# Side-chain recognition between a minibinder and a Chitinophaga GIY-YIG protein

The target was a GIY-YIG domain-containing protein from Chitinophaga.

Target sequence: MDHNILDVSLVEGMQTMQLFSKETNLDGLDNLAAIPASPAVYAICGRVNGKPANPRFVGATMNLREAVIAHFGDDGKDSCLQAFLHSIKLKDLVFEIISEPSPAVLEAKAGQWKETLKPVCNEIINKVY

Starting minibinder sequence: NEEGEGPGSFYLTLRDLRLLYRARPKAFPRQAKVYLKQTKDPAERRRRAEEVRQVVAEERAARAAAQ

Computed backbone of the complex, before any changes:
Amino acid sequence: MDHNILDVSLVEGMQTMQLFSKETNLDGLDNLAAIPASPAVYAICGRVNGKPANPRFVGATMNLREAVIAHFGDDGKDSCLQAFLHSIKLKDLVFEIISEPSPAVLEAKAGQWKETLKPVCNEIINKVY
Amino acid sequence: NEEGEGPGSFYLTLRDLRLLYRARPKAFPRQAKVYLKQTKDPAERRRRAEEVRQVVAEERAARAAAQ
């Protein structure tokens, strides 16, 4: 499997936080309170050599914390993203807080991020991990 | 504690816990503990503990009723 390390410096305002819990905890929600409950565009990525890598999913939301909680639900266990979230792999959340959100702004930002990052799971090719 | 202060919220809410219980119940106990520890007042902590128990009871009842 090829690995693409994200160059987060190319997207102004992008922030990164680790979703993976410490040591052997696989649920990825160890520090839920640190995820802003704010409008955002975001990517769910792996982590290679200390950097976000191999983006799997891009989305936009009025509440980033709630969106992340929803992604960890049991729905669609065979989906590309769900397979990644249930794996032991390290996970990074990369996001930009949107100060003036609207459906049009969120959609446009998500489109720009999808074009730049080319997330694997949004393009609907499931891979066994 | 003042919830929702500053850029983005850094405090868990009861709604966050409810959503977490629905989505990933294995992660709920740890995050419920974080919620309880957000206050230093023992009376408020006991009230929050009761709220957490009520969320679990309500969600279990809703799940059972859907069957």

Nothing here was measured in the laboratory; all structures and effects on binding were predicted by computation.

## L20→Q

The mutation L20→Q was predicted to impair binding severely. In the starting design, L20 in the binder's first helix rested against target L29, whereas the variant could not be placed reliably on the target. Glutamine is similar to leucine in size but ends in a polar amide, which probably suited this hydrocarbon surface poorly. The starting design remained the template, the best design so far and the basis for further mutation.

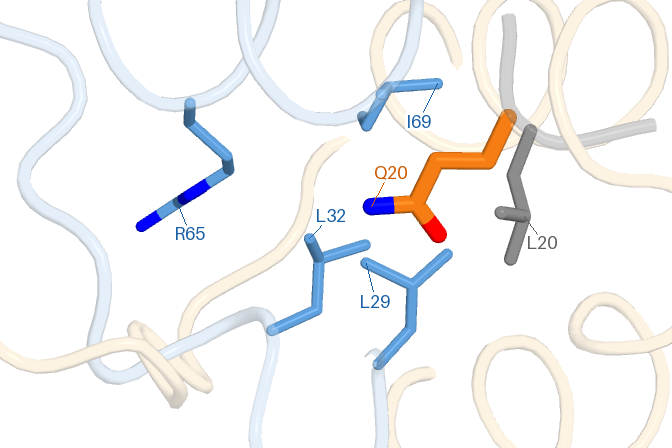
L20→Q overlaid on the template's pose, with the old side chain gray, the new one orange, and target L29, L32, R65 and I69 blue. The close-ups each come from a single predicted structure, whose polar contacts are dashed; the discussion ignores those that don't recur across predictions.

## F10→M and D16→S

The variant carrying F10→M and D16→S scored far below the template and was set aside. Binder loop residue F10 had only grazed target A33, A34 and R65, while D16 in the first helix had formed a salt bridge with target R65. No dependable binding mode emerged. Loss of the charge pair was a plausible cause, although neither mutation was tested alone.

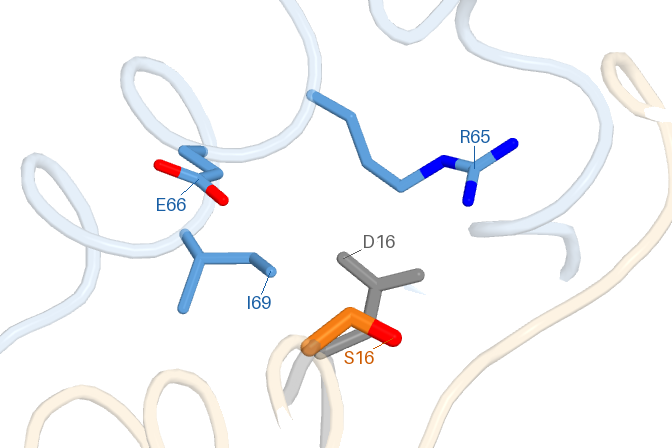
D16→S superimposed on the template's pose beside target R65, E66 and I69.

## F10→P and R24→K

With F10→P and R24→K, predicted affinity rose, and this variant became the template. Binder P10 only brushed target A33. In the loop between the binder's helices, K24 kept arginine's contacts with target D27 and L29 and added F72. Lysine's methylene chain may have fitted better against the aromatic ring, or proline may have stiffened its own loop; the two effects could not be separated.

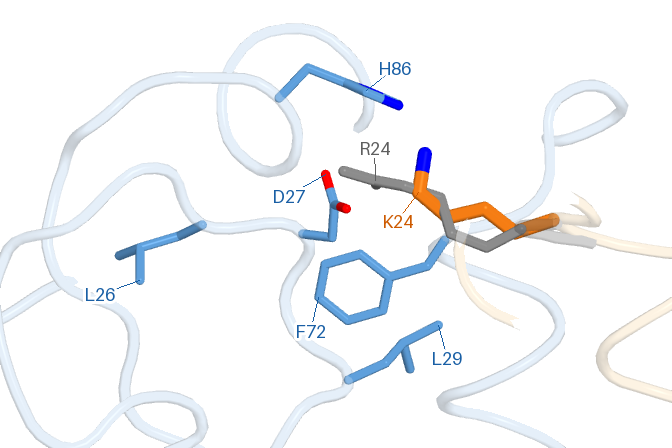
R24→K among target L26, D27, L29, F72 and H86.

## R15→T and Q31→V

Combining R15→T with Q31→V gave a much poorer predicted binder, which was not kept. In the template, R15 on the first helix paired with target E66, and Q31 on the second hydrogen-bonded to the backbone of target L29 while leaning on L32. The variant's placement was uncertain. Threonine lacks arginine's charge and reach, and a valine side chain cannot hydrogen-bond, so either mutation could have removed an anchor.

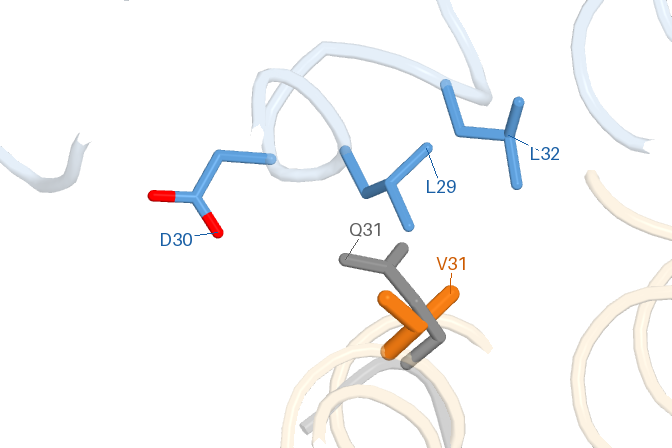
Q31→V with target L29, D30 and L32.

## R15→Q and Q31→R

The R15→Q and Q31→R variant was far inferior by the score, leaving the template unchanged. It altered the same binder links to target E66 and the L29 backbone, and no convincing complex formed in the model. Both new side chains were long and polar, which suggested that polarity alone was insufficient at one or both sites.

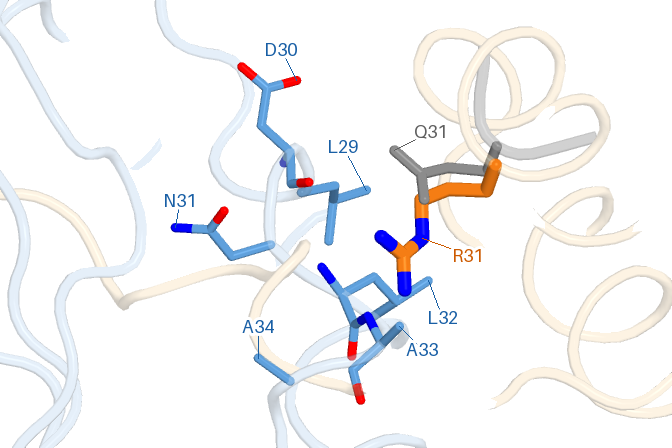
Q31→R laid over the template's pose near target L29, D30, N31 and L32.

## L12→P

On mutation of L12→P, predicted affinity fell sharply, so leucine was retained. This binder loop residue had lain against target L32 and A33, and the variant had no well-defined position on the target. Proline offers less hydrophobic reach and restricts the backbone. It may also have disturbed the adjacent backbone hydrogen bond between binder Y11 and target R65.

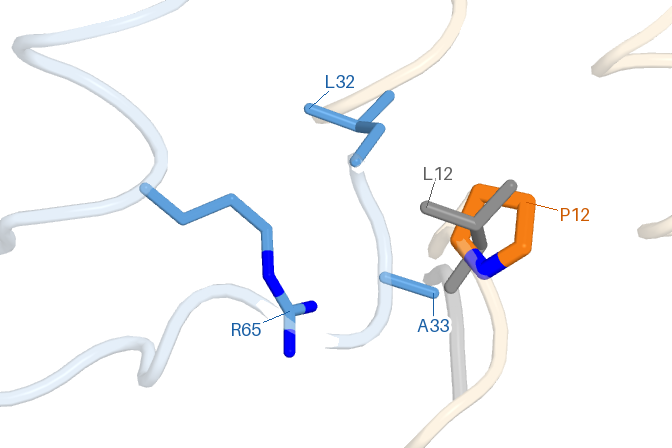
L12→P beside target L32, A33 and R65.

## L20→R and K24→P

Together, L20→R and K24→P were predicted to impair binding greatly, and neither was carried forward. In this template, binder L20 lightly touched target L29 and I69, while K24 lay against target D27, L29 and F72. The new contacts could not be assigned with confidence. A charge at position 20 may have been unwelcome, much as glutamine's amide appeared to be, but proline could also have distorted the loop.

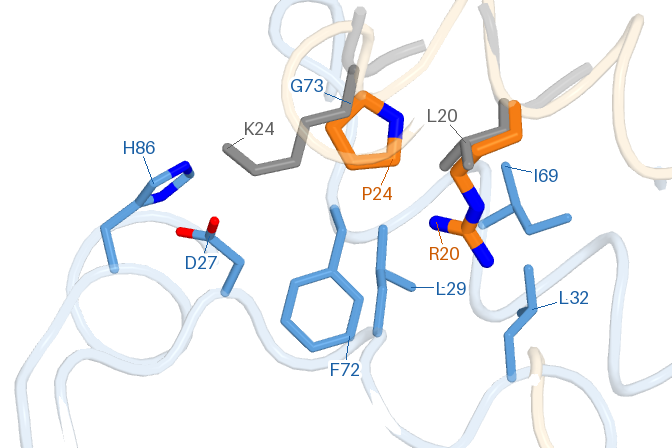
L20→R and K24→P overlaid on the template's pose, with target D27, L29, L32, I69 and F72.

## L19→M and R30→H

The pair L19→M and R30→H scored about level with the template, which stayed in place. On the binder's first helix, L19 had contacted target E66 and I69, and methionine kept only E66. On the second helix, R30 had formed a salt bridge with target D30, whereas histidine found no lasting partner. That bridge therefore seemed dispensable here, unless methionine compensated for it.

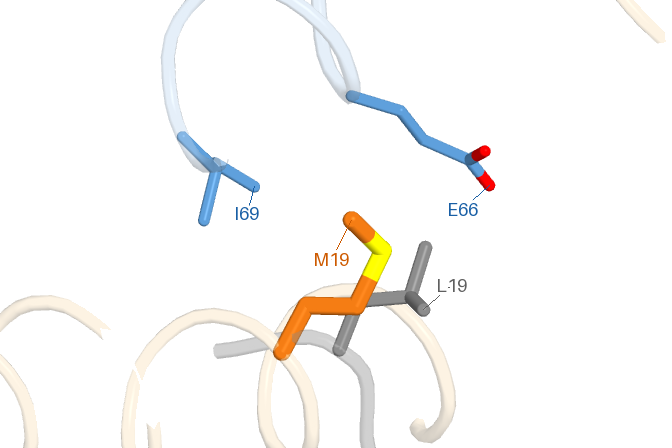
L19→M next to target E66 and I69.

## L12→I and R30→L

Introducing L12→I and R30→L produced a far poorer predicted binder, and the template was kept. Binder I12 still met target L32 and A33, and L30 touched target D30 without the former salt bridge. Elsewhere, binder Q31 lost its hydrogen bond to the backbone of target L29. Isoleucine's branching near the backbone may have shifted the fit, or leucine may have covered the carboxylate without balancing its charge.

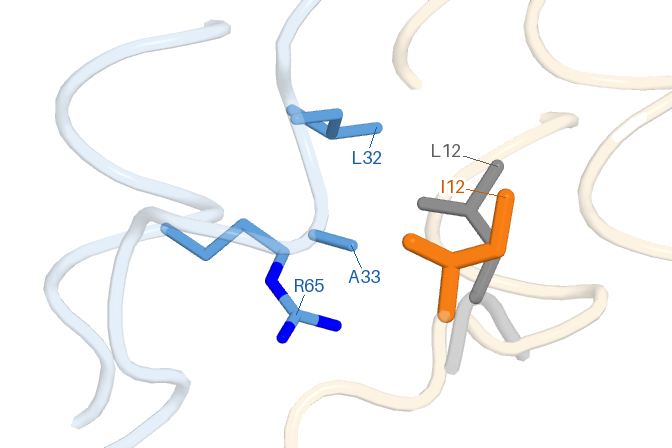
L12→I with target L32, A33 and R65.

## G8→S and K24→V

The mutations G8→S and K24→V were predicted to improve binding, and both entered the template. Binder loop residue G8 had made no persistent contact, and serine only skimmed target A37 and S38. V24 kept target L29 and F72 but gave up D27. Meanwhile, binder L20 gained contact with target L32, and binder A27 with target D27. A compact nonpolar residue at 24 may have let the helices settle closer, though a contribution from serine was not excluded.

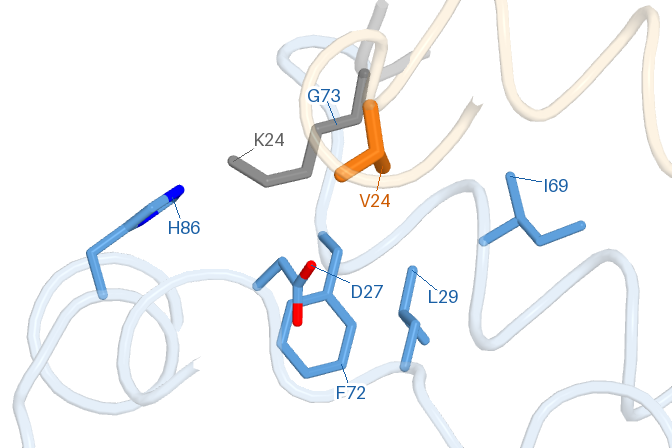
K24→V among target D27, L29, I69, F72 and H86.

## L12→W and L19→F

With L12→W and L19→F, the design scored far below the template and was dropped. Binder L12 had covered target L32 and A33, and L19 had met target E66 and I69. No trustworthy arrangement was found for the aromatic replacements. Both remained hydrophobic, so excess bulk at one or both sites was the likelier explanation.

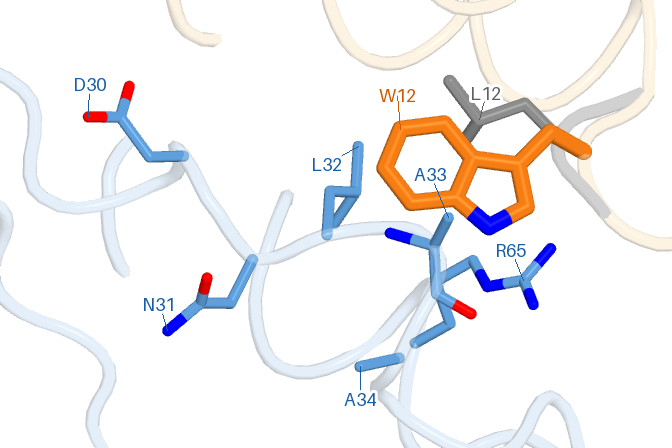
L12→W superimposed on the template's pose near target L32, A33, A34 and R65.

## S8→M

The single mutation S8→M left predicted affinity essentially unchanged, and the template kept serine. Binder S8 had been in marginal contact with target A37 and S38, and methionine merely grazed S38. Such indifference to size and polarity suggested that this loop position contributed little to recognition.

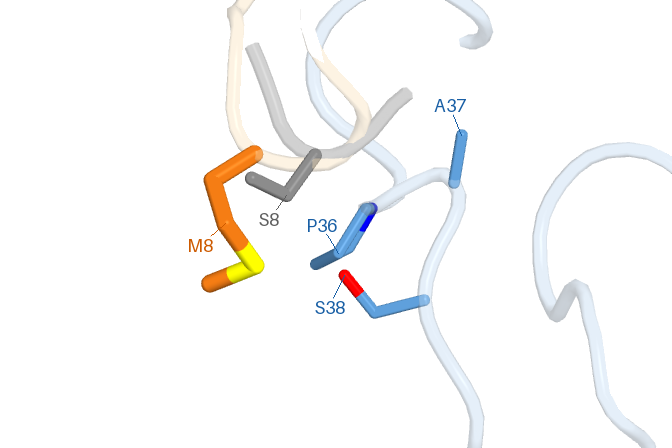
S8→M near target P36, A37 and S38.

## Y11→H and L12→F

The variant with Y11→H and L12→F was greatly inferior by the score and was not adopted. In the template, Y11 made a backbone hydrogen bond with target R65, and L12 sat on target L32 and A33; the variant's binding geometry was unresolved. Histidine could in principle preserve a backbone bond, so suspicion fell on the larger ring at position 12, although the paired mutations left this unproven.

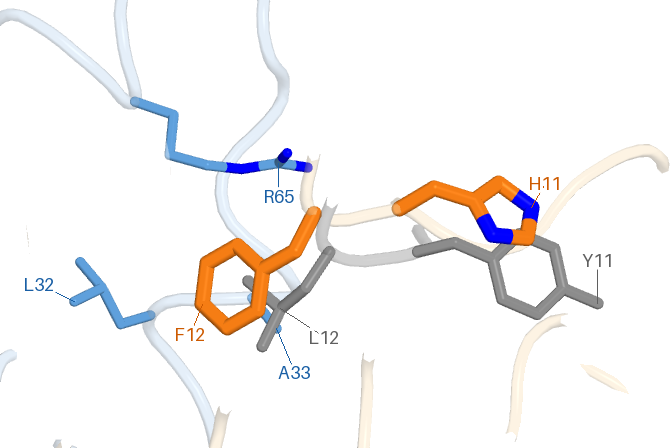
Y11→H and L12→F beside target L32, A33 and R65.

## V24→Y

The mutation V24→Y yielded a better predicted binder, which became the template. Valine in the binder's interhelical loop had touched target L29 and F72. Tyrosine kept both, extended to target N25 and H86, and hydrogen-bonded to N25. Binder R30 also gained packing against target D30. The improvement belonged to this one mutation, probably because tyrosine combined a broad ring for the nonpolar surface with a hydroxyl suited to its polar edge.

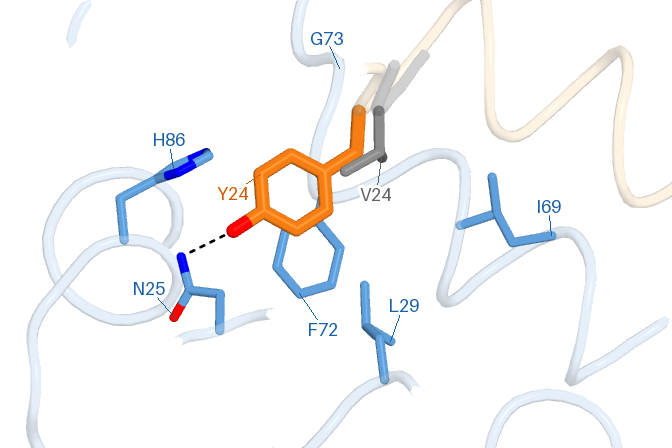
V24→Y among target N25, L29, F72 and H86.

## R15→H and A23→V

After R15→H and A23→V, both in the binder's first helix, predicted affinity fell, and the template stood. The salt bridge from R15 to target E66 became a hydrogen bond from histidine. A23 had nestled against target I69, whereas valine only skimmed I69 and G73.

Binder L19 gained contact with target I69, Y24 gained a hydrogen bond to the backbone of target D27, and D16 no longer sat near the like charge of target E66. These apparent benefits may have been outweighed by the lost charge pair or by a poorer fit at position 23.

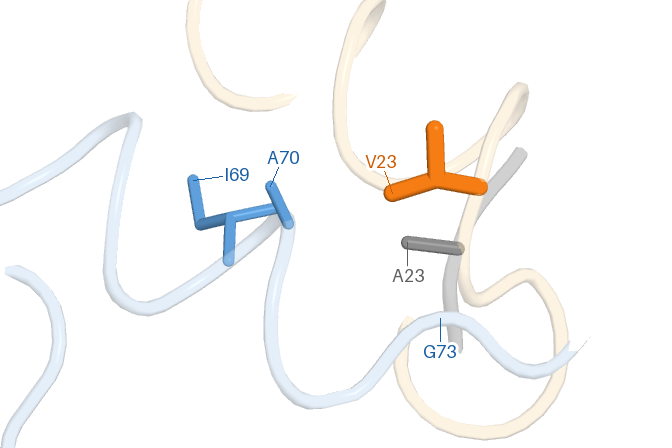
A23→V with target I69, A70 and G73.

## A27→F and R30→V

The second-helix mutations A27→F and R30→V were predicted to impair binding severely and were discarded. Binder A27 had contacted target L29; phenylalanine touched both L29 and target F20, while binder Y24 lost its own contact with L29. Valine replaced arginine's packing and salt bridge at target D30 with no stable interaction. The new ring may have competed with tyrosine for the same surface, compounding the loss at position 30.

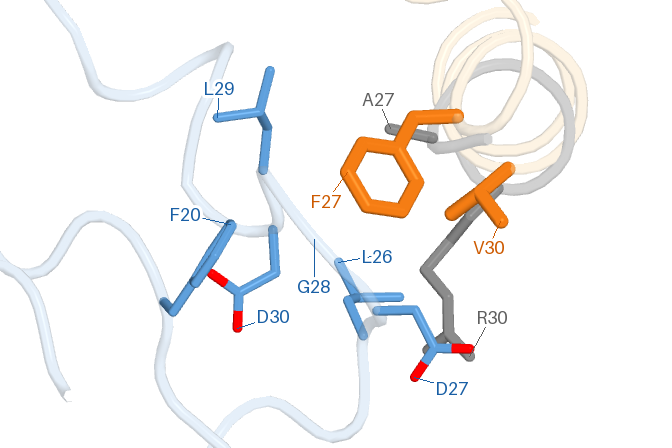
A27→F and R30→V near target F20, D27, L29 and D30.

## A27→F and R30→K

Pairing A27→F with R30→K gave a variant that scored below the template and did not replace it. Binder F27 lay against target D27 and G28 instead of alanine's partner L29, and Y24 again lost target L29. K30 moved the packing and salt bridge from target D30 to D27. The penalty was smaller than with valine at 30, suggesting that a long cationic side chain helped, at least alongside F27.

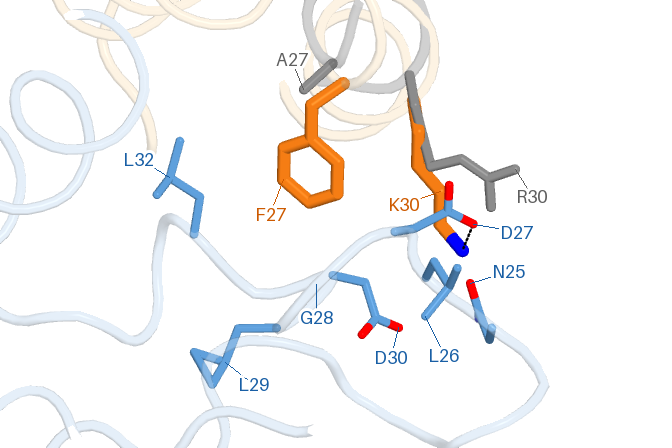
A27→F and R30→K near target D27, G28, L29 and D30.

## Y24→M and R30→Y

With Y24→M and R30→Y, predicted affinity fell steeply, so the template was retained. Of binder Y24's target partners, N25, L29, F72 and H86, methionine kept only F72, and the hydrogen bond disappeared. Binder Y30 just brushed target D30, where arginine had formed a salt bridge. Both losses probably mattered, in unknown proportions.

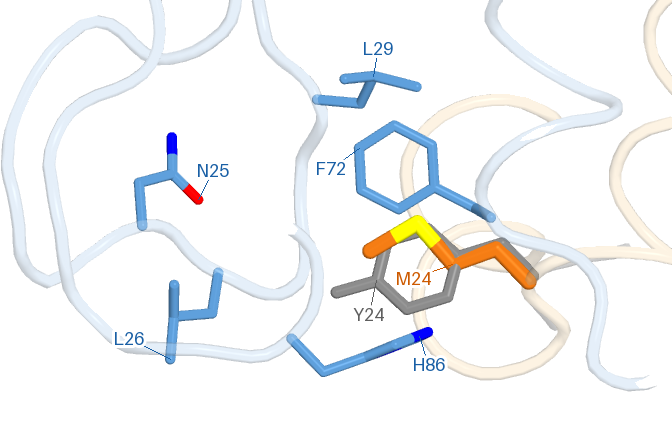
Y24→M among target N25, L29, F72 and H86.

## L20→F and A27→R

The L20→F and A27→R variant was far inferior by the score and was rejected. Binder L20 had fitted against target L32 and I69, and A27 against target L29. The altered binder could not be positioned with any certainty. Both mutations added bulk around this hydrophobic patch and one added charge, so crowding or charge burial could have been responsible.

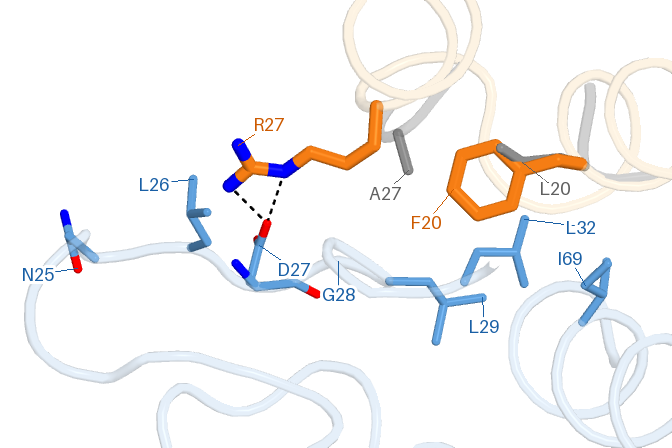
L20→F and A27→R laid over the template's pose, with target D27, L29, L32 and I69.

## The resulting design and the target's preferences

The best design overall was the V24→Y variant, which scored far above the starting design and differed from it by G8→S, F10→P and R24→Y.

Final sequence: NEEGEGPSSPYLTLRDLRLLYRAYPKAFPRQAKVYLKQTKDPAERRRRAEEVRQVVAEERAARAAAQ

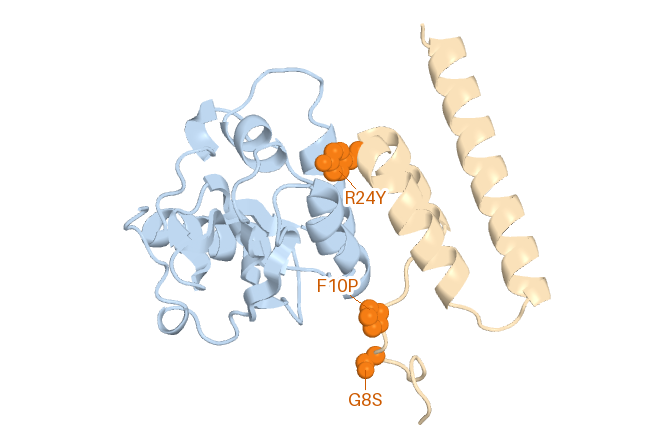
The whole final complex, with the target pale blue, the binder pale orange, and side chains that differ from the start as orange spheres.

The predictions favored closely sized nonpolar side chains over the target patch formed by L29, L32, A33 and I69. Leucines at binder positions 12 and 20 had the strongest support, since every variant that replaced either was a far poorer predicted binder. Alanine appeared suitable at 23 and 27, although these sites changed only alongside others. Position 24 had room for a larger residue, and tyrosine there, reaching target N25, L29, F72 and H86, gave the only gain traceable to a single mutation.

Around this core, the favored design paired binder R15 with target E66 and binder D16 with target R65. It also held hydrogen bonds between the binder's Y11 backbone and target R65, and between binder Q31 and the target's L29 backbone. Arginine at binder position 30 complemented target D30 but was not always needed, while positions 8 and 19 seemed to tolerate methionine. The predictions argued against polar residues at 20 and proline at 12 and, less directly, against extra bulk at 12, 20, 23 or 27 and the removal of the polar anchors at 15, 16 and 31.